# Pairing a minibinder with a mixed β-sheet surface

The antibiotic biosynthesis monooxygenase from Halobacteria presents an awkward chemical problem. Its strands offer backbone hydrogen bonds and hydrophobic patches, but these lie among arginines and acidic residues that are costly to bury without a partner.

Target sequence: MYVVHTTIPLDPDCGDELVDRVDDLVERSRNEDGTVRYRAMRDLTEGNLLRFFEQYEDADAAEAHTNSEEYRRFNELLPEVVDGKIETLQFETDEVHAVEFTAADAVDALE

Starting minibinder, 76 residues: MTEEELIELAAEAMKYALELIEEDGDAAALEDVDGELAIFFLYNGFLYFFFATDDGTFEVIYIRASSDDPSEKEKQ

The predicted pose of the binder on its target:
């Protein structure tokens, strides 16, 4: 498994074009072979941070994503919208654990 | 690890994350493009990523690097 978490500080004046580009990036990336999860998020506590959570079957799939058209198109926009350092965390590990549950399940588990 | 054991671990971690957020601790509360909540935080040497789904469920993903760094760092 290969996991990436990227944080992108955005110019507060960036407009709706970024939102459309992120939606396209997410949709196309989720359909790439070897992509397990792909999510884009906005930070609610520190405004103007765009965050990505990405999970691939292996590092080769992650590399293939960086060569994709949607990745290139998104990166071409970045110089106009980024306001600070882009930070990336990368993990190559066998210990990726995933579980789906309800709030009711969580309450029951803690009693 | 069984599914029930995973749910219990995720529930404990979620309770911890909610306490951190309430106290302005080191947890990131996030909103995805669909307006759904996500929470990122560190708990017991794992990075946790909680994602709310459309059905009122949560998907939790947690990861530890397999490099065998046994030293525990200060809690975060």
């Amino acid at each position: 498994m290969y996991v990436v978490h990227t944080t992108i500080p955005l110019d507060p004046d960036c407009g709706d074009e970024l939102v459309d580009r992120v939606d396209d990036l997410v949709e196309r990336s989720r359909n790439e072979d070897g992509t397990v999860r792909y999510r884009a998020m906005r930070d609610l506590t520190e405004g103007n941070l765009l965050r990505f959570f990405e999970q691939y079957e292996d590092a080769d799939a992650a590399e293939a994503h960086t060569n994709s058209e949607e990745y290139r198109r998104f990166n071409e926009l970045l110089p106009e919208v980024v306001d600070g350092k882009i930070e990336t965390l990368q993990f190559e590990t066998d210990e990726v654990h995933a579980v789906e549950f309800t709030a009711a399940d969580a309450v029951d588990a803690l009693e | 690890m069984t599914e029930e054991e995973l749910i219990e671990l995720a529930a404990e971690a979620m309770k911890y994350a909610l306490e951190l957020i309430e106290e302005d601790g080191d947890a990131a509360a996030l909103e995805d493009v669909d307006g759904e909540l996500a929470i990122f935080f560190l708990y017991n040497g794992f990075l946790y990523f909680f994602f709310a789904t459309d059905d009122g469920t949560f998907e939790v993903i947690y990861i530890r690097a397999s490099s065998d760094d046994p030293s525990e760092k200060e809690k975060q």

All structures and binding effects here are model predictions, not experimental findings. Each design added script-chosen edits to the parent, the best binder up to that point. Residues belong to the binder unless labelled as the target's.

## The first and fourth strands

The first design combined A29G, D32G and E59R. Ala29 had hydrogen-bonded to the backbone of target Leu44, Asp32 had paired with target Arg39, and Glu59 with target Arg37 and Arg39. The variant was predicted to be the weaker binder and was dropped. It could not be placed reliably, though added flexibility and repulsion between arginines are possible causes.

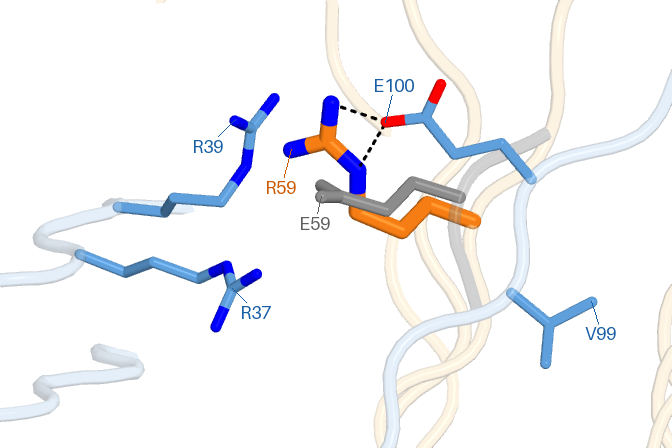
E59R beside target Arg37 and Arg39, with the old side chain gray, the new one orange and target residues blue. The close-ups each come from a single predicted structure, whose polar contacts are dashed; only those that persist from model to model count as bonds in the text.

Next came A29V, Y62L and A65L. Ala29 had bonded to target Leu44 and Tyr62 to target His97, while Ala65 had no steady partner. The modelled interface was plausibly more stable, and this became the parent. Val29 rested against target Leu44 and bonded to target Thr45, Leu62 preserved the tyrosine's contacts, and Leu65 reached target Phe91. Extra hydrophobic burial by the loops probably helped.

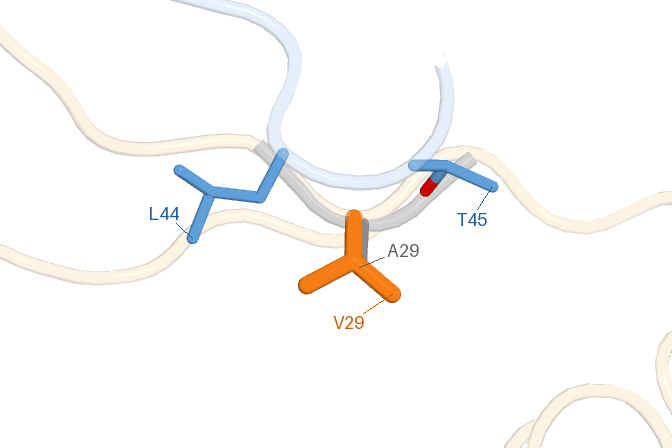
A29V beside target Leu44 and Thr45.

L47H, F58V and V60Y changed the sheet, where Leu47 had touched target Phe91, and Phe58 and Val60 had touched target Phe101. Together they appeared binding-neutral in the model, so the parent stayed. The replacements kept those partners and the fourth strand's backbone bonds, suggesting some tolerance in side-chain size.

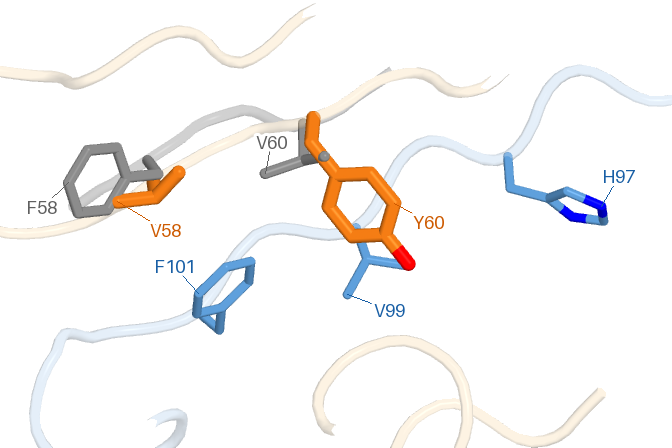
V60Y and F58V near target Val99 and Phe101.

## The sheet face and the tail

V33T, F40A, E72A and K75L replaced Phe40, which lay against target His5 and Met41, and three loop residues that only grazed the target. The variant was predicted to be neither stronger nor weaker and was set aside. Ala40 lost its contacts, while Thr33 bonded to the backbone of target Ala40 and Leu75 met target Ile86. Gains and losses may have cancelled.

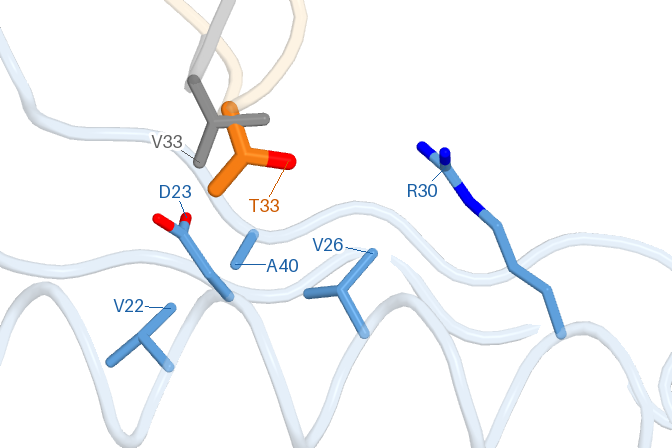
V33T near target Val22, Asp23 and Ala40.

R64K, S71D and E74H followed. Arg64 had formed a salt bridge with target Glu95, Ser71 had brushed target Gln90 and Phe91, and Glu74 had no lasting contact. The computed interface was plausibly as stable as before, and the parent remained. Lys64 kept the backbone bond to target Glu95 without the bridge, which was apparently dispensable.

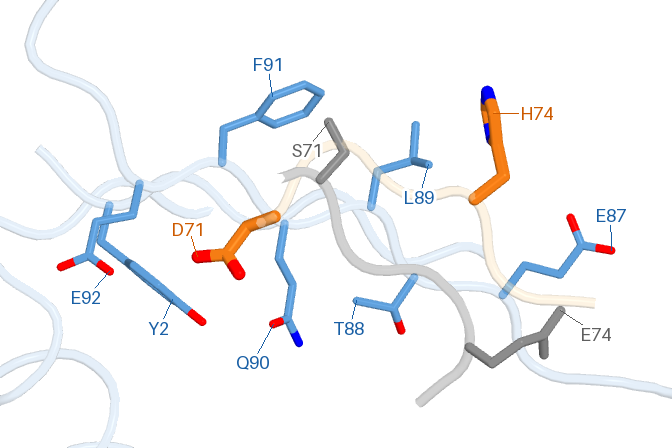
S71D and E74H near target Thr88, Gln90 and Phe91.

L6W, K15E and I61W spanned helix and sheet. Leu6 had contacted target His97 and Val99, Lys15 target Leu110, and Ile61 target Arg37, Phe53 and Ala98. The set appeared to disfavor predicted binding and was dropped. Trp6 retained only target His97, and Trp61 only target Arg37. The bulky rings may have fitted poorly where aliphatic chains had nestled.

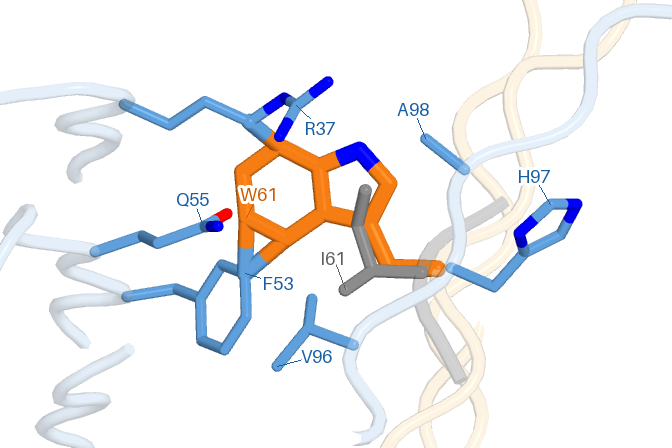
I61W among target Arg37, Phe53 and Ala98.

## Around the first strand

In V29Y, F58M and K73Q, Val29 had engaged target Leu44 and Thr45, Phe58 had leaned on target Phe101, and Lys73 had been free. The variant was the weaker binder by prediction and was not kept. Tyr29 lacked the hydrogen bonds to target Thr45, and Met58 held target Phe101 through the backbone alone. Lost packing at position 58 may have mattered, since the tolerated valine had preserved it.

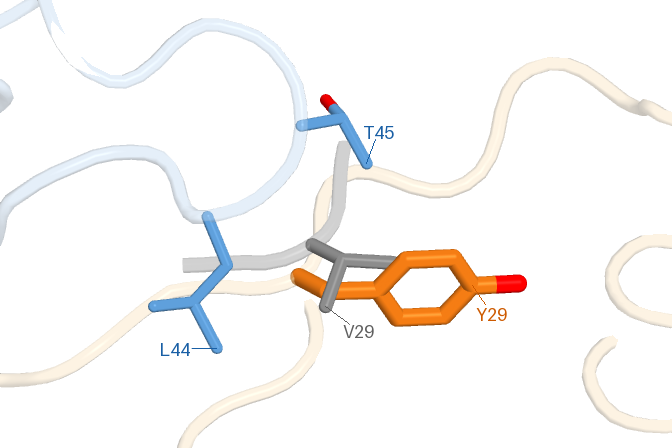
V29Y beside target Leu44 and Thr45.

V29Y returned with L30W and L62K. Val29 had adjoined target Leu44, Leu30 had sat among target Met41, Arg42, Asp43 and Arg51, and Leu62 had covered target His97. The modelled interface was plausibly far less stable, and the design was discarded. No reliable arrangement emerged, so crowding by adjacent aromatics is only a guess.

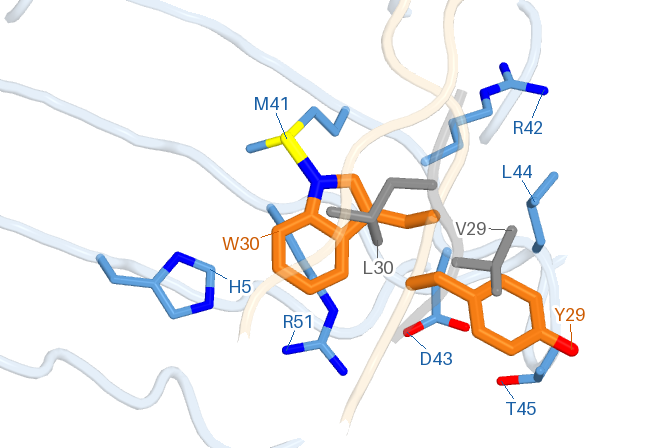
L30W and V29Y near target Met41, Leu44 and Arg51.

L30D, E31R, V33T and I63V revisited that Leu30 site. Glu31 had bonded to the backbone of target Arg42, Val33 had skimmed target Ala40, and Ile63 had touched target Val3 and Phe91. Together the edits appeared to favor binding in the model and were carried forward. Asp30 formed a salt bridge with target Arg51, despite the nearby target Asp43. Arg31 kept the backbone bond, Thr33 added one to target Ala40, and Val63 met target Val96. The new charge pair likely contributed, though it was not isolated.

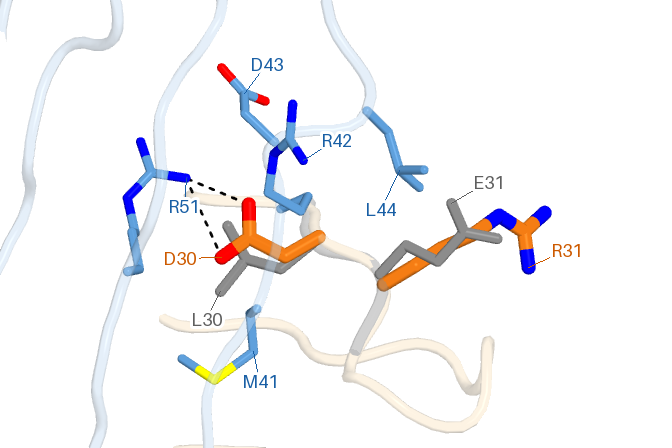
L30D and E31R near target Arg42, Asp43 and Arg51.

## The helix, loops and neighboring strands

A10S, A28P and F46Y came next. Ala10 had touched target Phe101, Ala28 target Arg51, and Phe46, faintly, target His97. This variant was predicted to be the stronger binder and became the parent. Ser10 and Tyr46 kept similar contacts and Pro28 had no steady one, which explains little. Salt bridges appearing elsewhere, from Asp34 to target Arg30 and Glu36 to target Arg39, suggest an indirect effect.

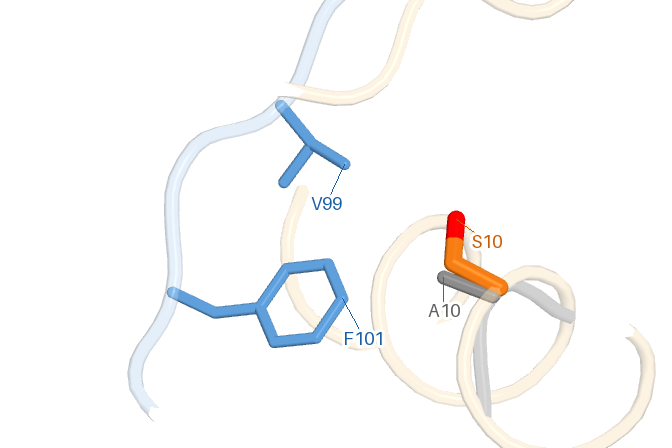
A10S beside target Val99 and Phe101.

T33F, L47W and V60Y enlarged residues that had touched target Ala40, Phe91 and Phe101, respectively. The computed interface was plausibly far less stable, so the parent stayed. Yet all three gained neighbors, with Phe33 reaching target Val19, Val22 and Leu50. Ile7 and Ile61 lost some packing, perhaps reflecting strain, but the contacts do not explain so large a drop.

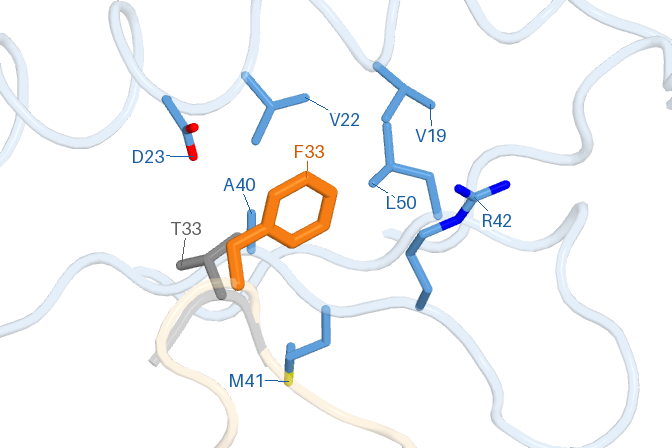
T33F among target Val19, Val22, Ala40 and Leu50.

Another design combined V29Y, R31F, T33N and I61D. The first three positions had made backbone bonds to target Leu44, Arg42 and Ala40, while Ile61 had rested on target Arg37, Phe53 and Ala98. The set appeared to strongly disfavor predicted binding and was dropped. Those backbone bonds vanished, and Asp61 traded hydrophobic packing for a salt bridge with target Arg37, probably too little compensation.

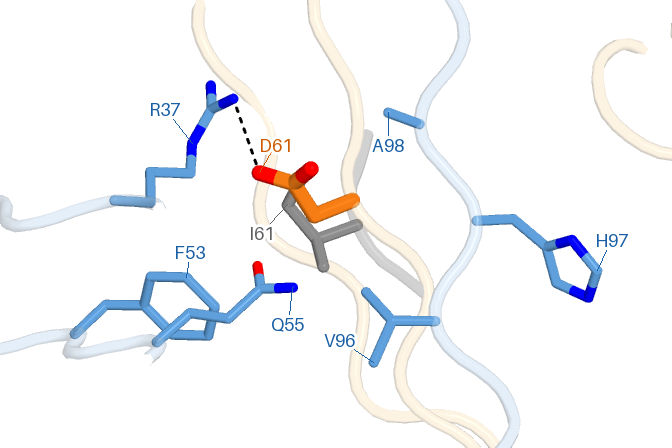
I61D among target Arg37, Phe53 and Ala98.

E3R, E8K and E59T replaced three acids. Glu3 and Glu8 had only brushed the target, while Glu59 had bridged to target Arg37 and Arg39 but lay close to target Glu100. The variant was the stronger binder in the model and became the parent. Arg3 bonded to the backbone of target Glu100 and paired with target Asp105, Lys8 stayed peripheral, and Thr59 touched target Glu100. The new bonds and reduced repulsion plausibly outweighed the lost bridges.

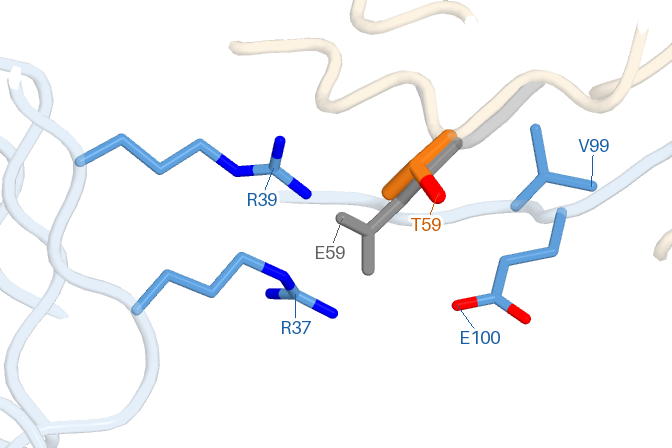
E59T near target Arg37, Arg39 and Glu100.

## From the tail across the sheet

In E4K, R64K and K73L, Glu4 had lacked a steady partner, while Arg64 and Lys73 had made backbone bonds to target Glu95 and Thr88. The modelled interface was plausibly as stable as before, and the edits were left behind. Lys4 grazed target Ala109, Lys64 held its bond and Leu73 lost its own, suggesting that this tail attachment mattered little.

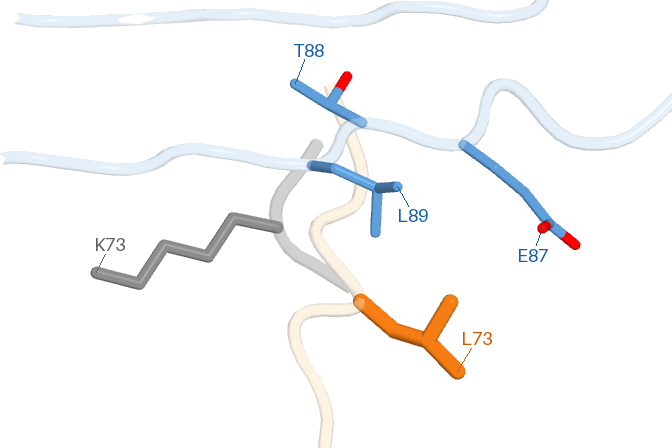
K73L near target Glu87, Thr88 and Leu89, with the old binder laid onto the new pose.

D32Y, F40M, L47W and E72Y followed. Asp32 had paired with target Arg39, Phe40 had touched target His5 and Leu89, Leu47 target Phe91, and Glu72, lightly, target Thr88. Together they appeared to disfavor computed binding and were not kept. Met40 and Trp47 retained their partners, and Tyr32 and Tyr72 hydrogen-bonded to target His5 and Glu87. However, the binder shifted, Val29 left target Leu44 and the Asp32 bridge was gone, which may have cost more.

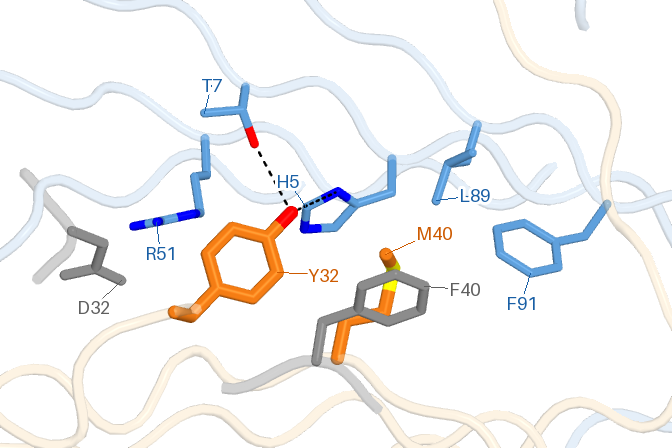
D32Y and F40M near target His5, Arg51 and Leu89, with the old binder laid onto the new pose.

D30T, F40A and Q76N changed the acid paired with target Arg51, the ring against target His5 and Leu89, and a tail residue skimming target Tyr71. The variant was predicted to be much the weaker binder and was dropped. Thr30 lost target Arg51, and Ala40 scarcely reached target His5. Because F40A had been tolerated in an earlier combination, suspicion falls on the missing salt bridge, although Phe40 may have mattered more in this parent.

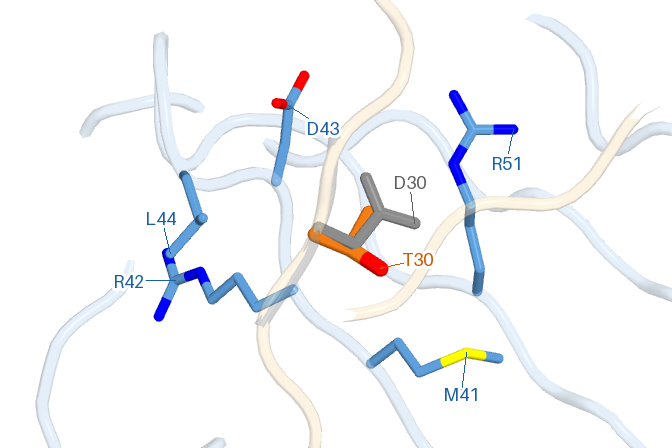
D30T near target Asp43 and Arg51.

## What this target wants

The best design overall, predicted to bind far better than the start, carried E3R, E8K, A10S, A28P, A29V, L30D, E31R, V33T, F46Y, E59T, Y62L, I63V and A65L.

Final sequence: MTREELIKLSAEAMKYALELIEEDGDAPVDRDTDGELAIFFLYNGYLYFFFATDDGTFTVILVRLSSDDPSEKEKQ

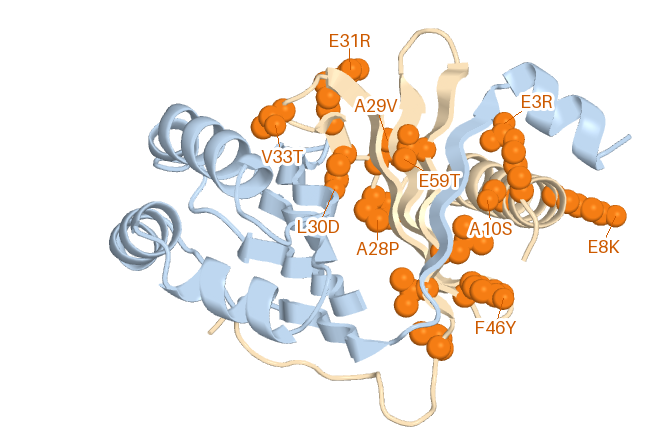
The final complex, with the target pale blue, the binder pale orange and side chains that differ from the start as orange spheres.

The predictions favor backbone pairing along two edges: binder positions 29, 31 and 33 with target Leu44, Arg42 and Ala40, and the fourth strand with target Glu95 through Ala103. They also favor hydrophobic cover, with Phe49, Phe51 and Ile61 on target Phe53, Phe58 on target Phe101, and Leu47 and Leu65 on target Phe91. The preferred charges are local matches: acids at 30, 32, 34 and 36 facing target arginines, Arg3 facing target Asp105, and neutral Thr59 amid mixed charges.

Since edits came in groups, the warnings are tentative. The predictions discourage aromatics at positions 29 through 33, tryptophan at 47, and tryptophan or aspartate at 61, even where these add new contacts.